# A helical minibinder against an Ig-like domain-containing protein

We started from an 86-residue minibinder whose third, fourth and fifth helices lay against a patch of strands and loops on its target, an Ig-like domain-containing protein from Clupeocephala. Every structure and every statement about binding here comes from computation, not experiment.

The target, possibly a single domain of that protein: MQTRTLLLTLTLTLGFSLMTTGEPLHAQCRVIWLFGIPCQDVFVSLVNQIKAWRGMSGCLTVGQRCLYELVSATPFHIVAKHTSRQWTSKQDLTFHLVATEESVCRVTGYSISKAWARLEDNGTTYCTLYNLVEGSGLVDAEGYKMYTNEWICLEYSTANCTIY

The starting binder: MKFIDKLIKRLSGGNPELEKQYEELFEEMKKDNPKLSEEELEKKFQFEYAFADSKLFDEFLELYKEEKGIDSENAMEEYIKDMFGN

Computed backbone of the complex, before any changes:
């Protein structure tokens, strides 16, 4: 009851801010993934990928597959940060993992850019999430499905996650 | 009873003060988004709360199943496609 009330209050505040401005102040992306494997395996894969891309080696020449930092991880909730290769923007990332049916893990991903102003993002908030899922090999998992749209994920349909 | 009223009852847990607050938030959302249809507004309201609380996601899914008369093993995927898919 108290936990539910606190979550509702937090959700209301965040949702109200987004609704009252008409457009988000920061680029944002929300994605739902389904994986037909246990959430523990999804968790391990994502955490390992975040750790693997901590340094600069993944993006010396092109792309942003680098400069990830794991902030916290529990089996149900992963928090991370990403810094652009140009050091000009940062994204806060979260993944929530829910075991729903036998063999299905539902994952909600969220990425928000710390850069001020509604500028063209070139799909950066989408790509910072997607690259972790792709780089970890989770896109090849049994039962892999991804759901998002332009309302909840800025520029996802035109993003080139290799070169953003 | 409209679908949005059912959503608000689920969010409020039957607390009348919270119901009123959610009703006011939905009305402000309508004013801030005059180009969105009521169906689009209901979707926007749901996705904001579904990412915040997995129990609310499950409650919204149950309302969706009741509203559509669905009891299939694919109901979750159908809900996600309808609400969050392209």
């Amino acid at each position: 009851m108290q936990t539910r009330t606190l979550l509702l209050t937090l959700t209301l505040t965040l949702g109200f801010s987004l609704m009252t401005t008409g457009e988000p102040l920061h680029a944002q992306c929300r994605v739902i993934w389904l994986f037909g494997i246990p959430c523990q395996d999804v968790f391990v894969s994502l955490v390992n990928q975040i750790k693997a891309w901590r340094g600069m080696s993944g993006c010396l020449t092109v792309g942003q597959r680098c400069l990830y930092e794991l902030v916290s991880a529990t089996p149900f909730h992963i928090v991370a940060k990403h810094t652009s290769r140009q050091w000009t923007s940062k994204q806060d990332l979260t993944f929530h993992l829910v075991a729903t049916e036998e063999s299905v893990c539902r994952v909600t991903g969220y990425s928000i850019s710390k850069a001020w102003a509604r500028l063209e993002d070139n799909g950066t908030t989408y790509c910072t999430l997607y690259n972790l899922v792709e780089g970890s090999g989770l896109v090849d998992a049994e039962g892999y499905k991804m759901y998002t749209n332009e309302w909840i994920c800025l520029e996802y349909s035109t993003a080139n996650c290799t070169i953003y | 009873m409209k679908f949005i009223d059912k959503l608000i009852k689920r969010l409020s847990g039957g607390n009348p003060e919270l119901e009123k607050q959610y009703e006011e938030l939905f009305e402000e959302m309508k004013k801030d988004n005059p180009k969105l249809s009521e169906e689009e507004l209901e979707k926007k309201f749901q996705f904001e709360y579904a990412f915040a609380d997995s129990k609310l996601f499950d409650e919204f899914l149950e309302l969706y199943k009741e509203e559509k008369g669905i009891d299939s093993e694919n109901a979750m995927e159908e809900y996600i496609k309808d609400m969050f898919g392209n």

The binder's Phe51, Met76, Ile80 and Phe84 covered a strand surface that included the target's Ile32 and Leu34. Its Asp58 and Glu77 formed salt bridges with the target's Arg106 and Lys145, respectively, while helix 3 reached the target's Trp151 and Ile152. Each variant was built on, and compared with, the best design so far, which we call the reference.

## F51N

With F51N, predicted binding was weaker. The binder's Phe51, in a loop, had rested on the target's Arg30, Ile32 and Thr108, and the variant had no reliable placement. A small amide probably could not cover that surface as the ring had.

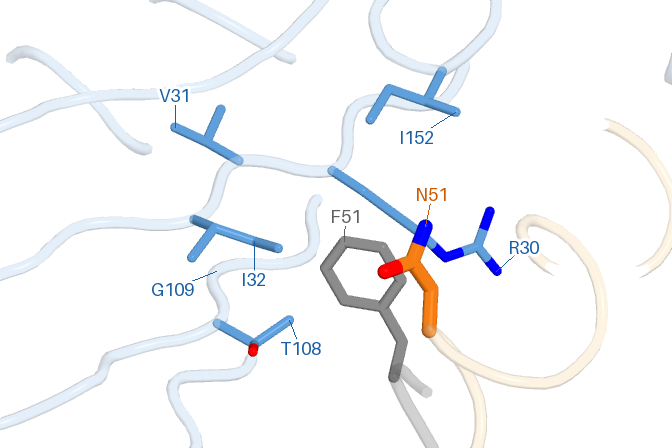
F51N near the target's Arg30, Ile32 and Thr108, with the old side chain gray, the new one orange and target residues blue. Here and below, any dashes link polar atoms that lie close in one sampled model; the text follows the consensus of the predictions, so the two can differ.

## M76W

M76W came out far behind in the prediction. Met76, on binder helix 5, had fitted against the target's Leu34, Thr100 and Arg106. No dependable complex emerged with tryptophan, whose rigid rings may have been too bulky there.

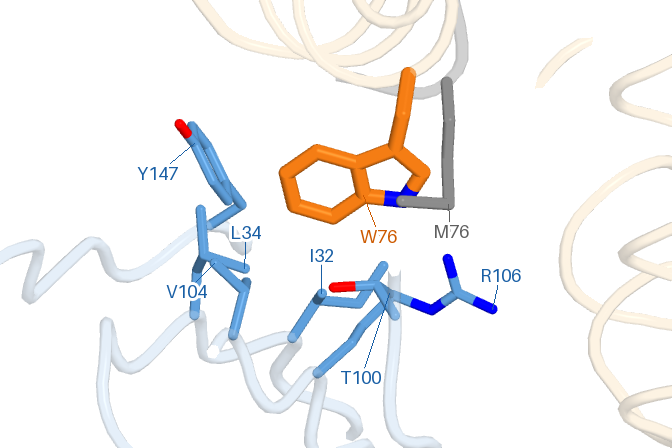
M76W with the target's Leu34, Thr100 and Arg106.

## E17F and M76Q

Together, E17F and M76Q made predicted binding stronger, and this variant became the reference. The binder's Gln76 gave up Leu34, stayed against Thr100 and hydrogen-bonded to Arg106. The binder also shifted, bringing its Lys44 onto the target's Trp151. Position 17, on helix 2, made no lasting contact before or after. The hydrogen bond is a plausible explanation, but neither substitution was tested alone.

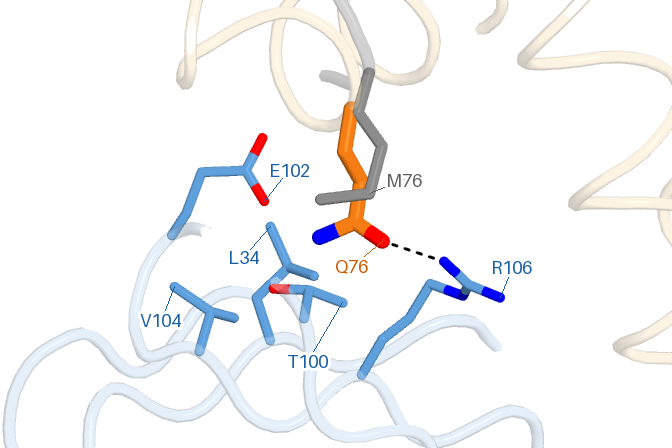
M76Q beside the target's Thr100 and Arg106.

## K44E

Predicted binding was much weaker with K44E. Lys44, on binder helix 3, had lain against the target's Trp151, and the variant found no clear pose. Lysine offers an aromatic ring a long hydrocarbon stem and a positive tip, so the shorter, negative glutamate was probably a poor substitute.

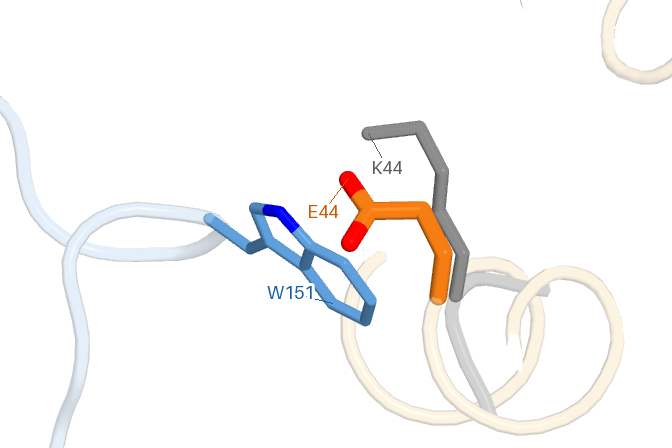
K44E and the target's Trp151, with the variant laid onto the earlier pose.

## F51A and F84L

The pair F51A and F84L fell far behind in the prediction. In the reference, the binder's Phe51 touched Ile32, and Phe84, on helix 5, lay against the target's Tyr147, Thr148, Asn149 and Ile152. Without these rings the complex was uncertain. Lost packing is a likely cause, though we cannot divide the blame.

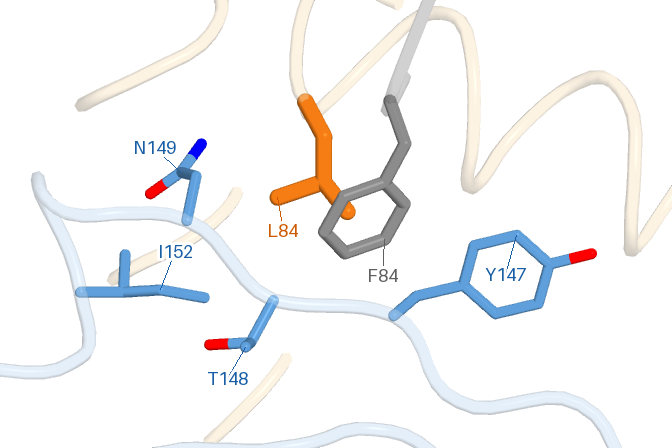
F84L among the target's Tyr147, Thr148, Asn149 and Ile152.

## K44L

K44L gave weaker predicted binding. Leucine still touched the target's Trp151, but the binder moved. Its Leu36 reached Trp151, its Glu48 paired with Arg30, and its Phe47 left Trp151 and Ile152 for Arg30. The salt bridge from binder Asp58 to target Arg106 disappeared. The new contacts apparently did not repay those losses.

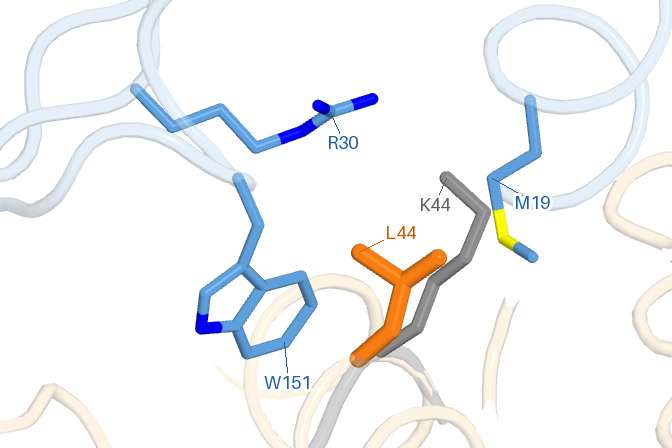
K44L with the target's Arg30 and Trp151, the old binder laid onto the new pose.

## F47K

The prediction put F47K far behind. Phe47, on binder helix 3, had leaned on the target's Trp151 and Ile152, and the lysine variant could not be placed reliably. A charge may have been costly so close to those nonpolar side chains.

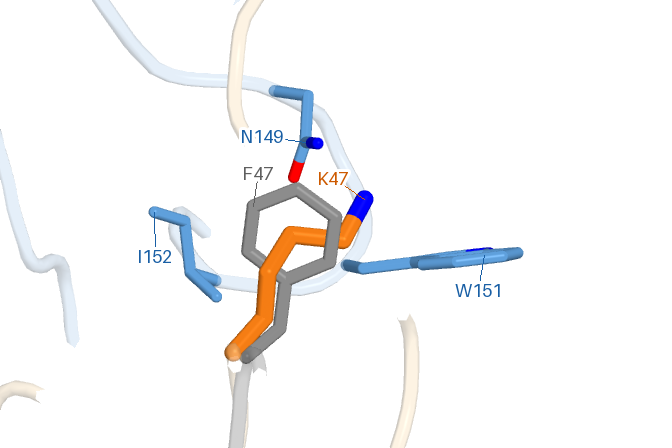
F47K near the target's Trp151 and Ile152, with the variant laid onto the earlier pose.

## E28K and Q76E

Combining E28K with Q76E made predicted binding weaker and left the pose uncertain. Glu28, on binder helix 2, had no regular target contact, whereas Gln76 had touched Thr100 and hydrogen-bonded to Arg106. An acid beside arginine might look attractive, but this pair brought no benefit, and either substitution could have been responsible.

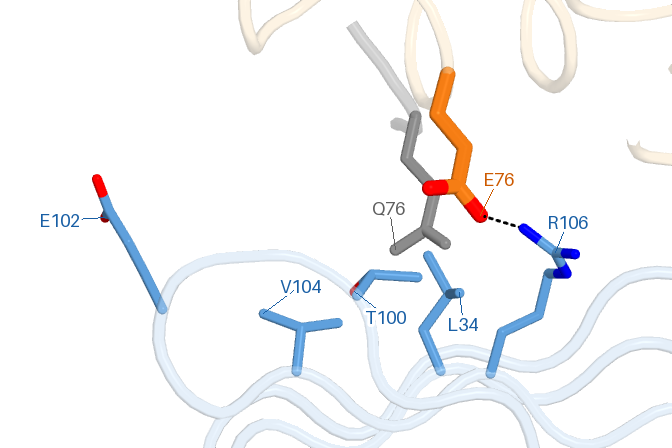
Q76E beside the target's Thr100 and Arg106.

## Q76D

On its own, Q76D came out far behind in the prediction, with no settled pose. Aspartate is shorter than glutamine, charged and less comfortable in a helix. It may have failed to reach the target's Thr100 and Arg106 as the neutral amide had.

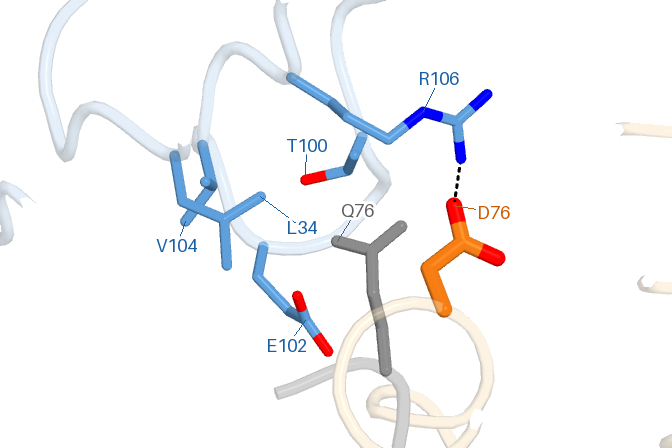
Q76D with the target's Leu34, Thr100 and Arg106.

## F47W

For F47W, predicted binding was weaker. The phenylalanine's contacts with the target's Trp151 and Ile152 gave way to an uncertain complex. Keeping an aromatic ring was not enough, and the larger one perhaps crowded this loop.

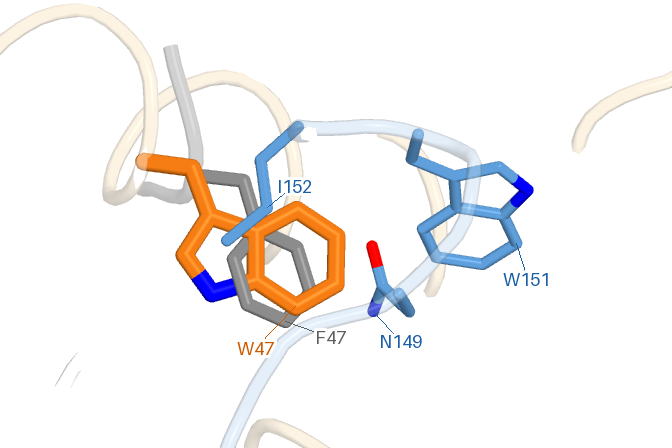
F47W near the target's Asn149, Trp151 and Ile152.

## E73K

E73K came out ahead in the prediction and joined E17F and M76Q in the reference. Glu73, in a binder loop, had only grazed the target's Glu102, whereas lysine rested against it. The pose shifted, and the binder's Lys81 no longer sat close to the target's Lys145. Relief of like-charge repulsion at both places may explain the gain.

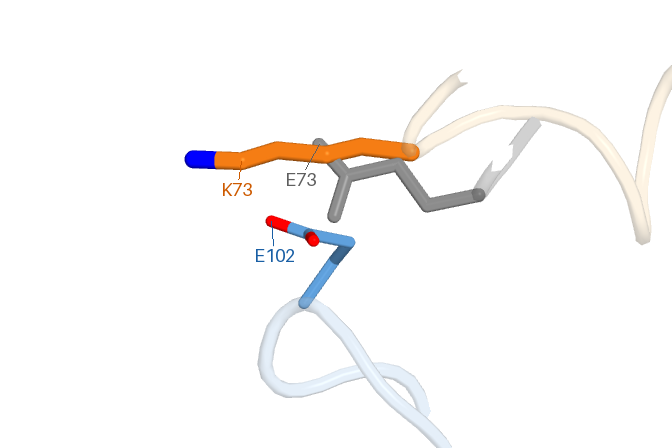
E73K next to the target's Glu102.

## K43L

K43L made predicted binding much weaker. Both lysine and leucine at this helix 3 position only brushed the target's Trp151. The binder shifted, but the contacts do not explain so large a loss.

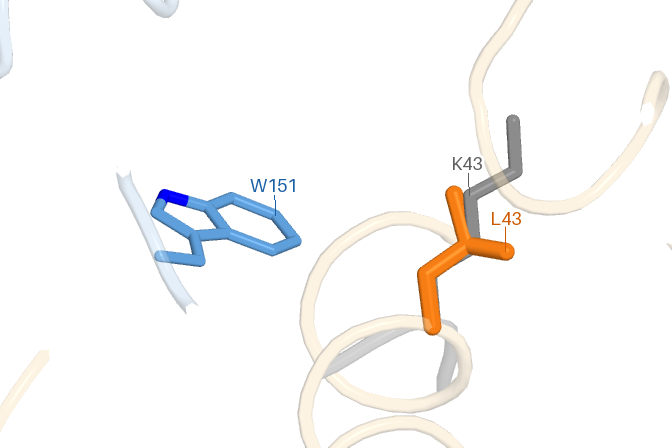
K43L and the target's Trp151, with the old binder laid onto the new pose.

## I80A and F84H

I80A with F84H landed far behind in the prediction. On binder helix 5, Ile80 had covered the target's Leu34 and Tyr147, while Phe84 lay along Tyr147 to Asn149 and against Ile152. The variant had no convincing pose. Shrinking one side chain and making the other more polar probably eroded the hydrophobic interface, though their effects were not separated.

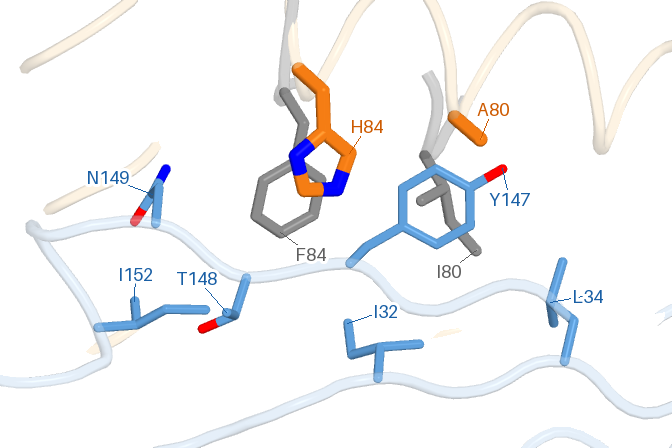
I80A and F84H near the target's Leu34, Tyr147 and Ile152, with the variant laid onto the earlier pose.

## F47N

Predicted binding was much stronger with F47N, which was carried into the reference. Asparagine kept the contacts with the target's Trp151 and Ile152 and added a hydrogen bond to Asn149. As the binder resettled, its Lys43 came onto Trp151 and its Phe51 regained Arg30 and Thr108, although its Phe84 lost its packing against Tyr147, Thr148 and Asn149. Given the lysine and tryptophan results, this site seemed to prefer a compact, neutral hydrogen-bonding group.

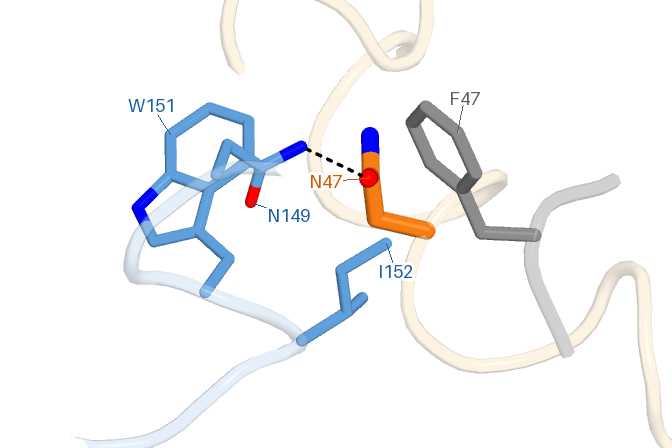
F47N with the target's Asn149, Trp151 and Ile152.

## K44Y and E77Q

K44Y with E77Q left predicted binding about level, so the reference stayed. The binder's Tyr44 still touched Trp151. Gln77, on helix 5, kept the contact with Leu34 and the hydrogen bond to Tyr147 but lost the salt bridge to Lys145. In the shifted pose, the target's Arg4 gained a backbone hydrogen bond with binder Arg10 and a salt bridge with binder Glu59. Gains and losses may have cancelled.

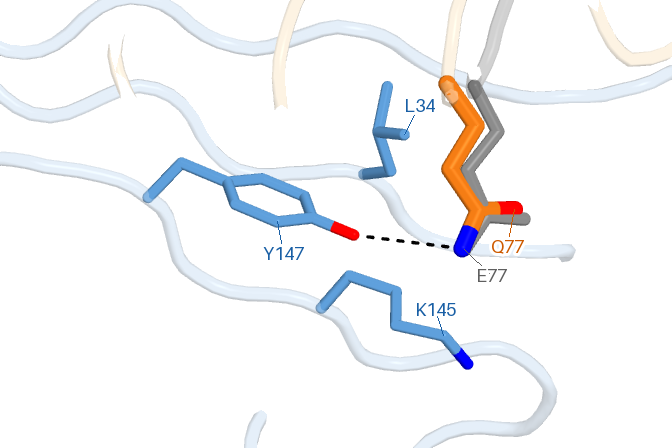
E77Q beside the target's Leu34, Lys145 and Tyr147.

## L56E

L56E trailed far behind in the prediction. Neither residue at this helix 4 position held a steady target contact, so the contacts offer no explanation. The pose moved, perhaps because the charge disturbed the binder's own packing.

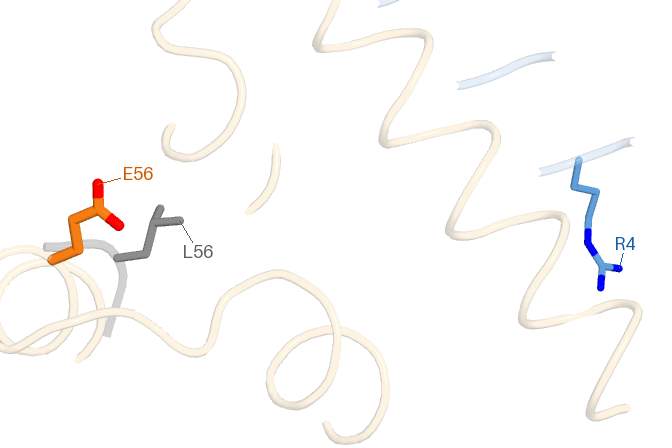
L56E shown with the target's Arg4.

## K43E

With K43E, predicted binding was much weaker. The binder's Lys43 had by now been resting on the target's Trp151, and glutamate left the complex poorly defined. Since leucine had also fared badly, lysine's length or positive charge may have mattered.

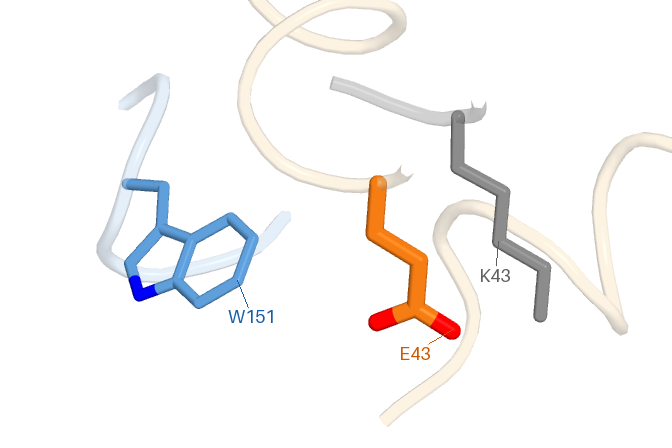
K43E near the target's Trp151.

## Y49W and L56F

Y49W and L56F together came out roughly even in the prediction and were not kept. Neither position, on binder helices 3 and 4, touched the target consistently before or after. The pose shifted and the binder's Phe57 left Ile32, but the larger rings appeared to be tolerated.

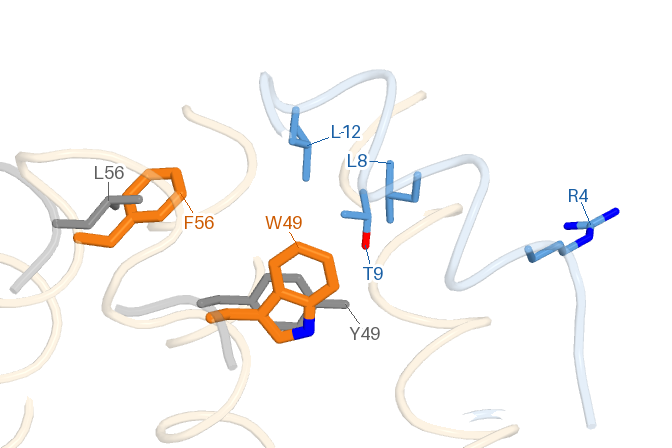
Y49W and L56F with the target's Arg4, Leu8, Thr9 and Leu12.

## What this target wants from a binder

The best design carried E17F, F47N, E73K and M76Q. It came out far ahead of the start in the prediction, with a confidently modelled interface.

Its sequence: MKFIDKLIKRLSGGNPFLEKQYEELFEEMKKDNPKLSEEELEKKFQNEYAFADSKLFDEFLELYKEEKGIDSKNAQEEYIKDMFGN

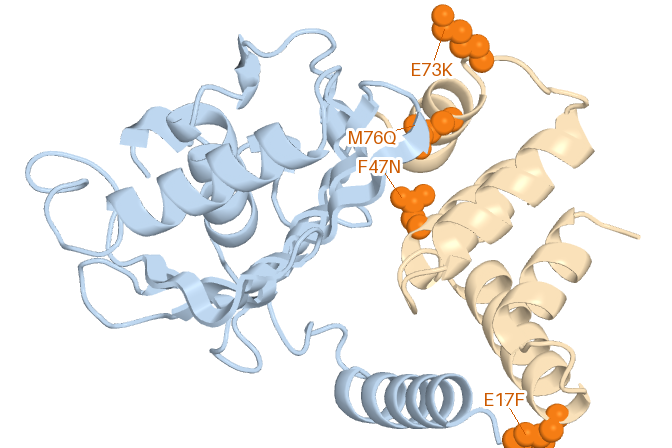
The final complex, with the target pale blue, the binder pale orange and side chains that differ from the start as orange spheres.

The predictions favored substantial hydrophobic side chains over the target's Ile32, Leu34 and Tyr147, a surface covered by the binder's Phe51, Phe57, Ile80 and Phe84. Around it they favored neutral amides: Asn47 bonding to the target's Asn149, and Gln76, which arrived with Phe17, bonding to Thr100 and Arg106.

The favored design also paired binder Asp58 with target Arg106 and binder Glu77 with target Lys145, though the latter bridge was lost without net cost in one double variant. Lysine was preferred at binder positions 43 and 44, beside Trp151, with tyrosine at 44 tolerated in that same variant. Lysine also beat glutamate at 73, although its contact with Glu102 was not a steady feature of the final complex.

The predictions argued against glutamate or leucine at binder positions 43 and 44, lysine or tryptophan at 47, tryptophan or aspartate at 76, glutamate at 56, and shrinking the hydrophobic side chains that covered the target's strands.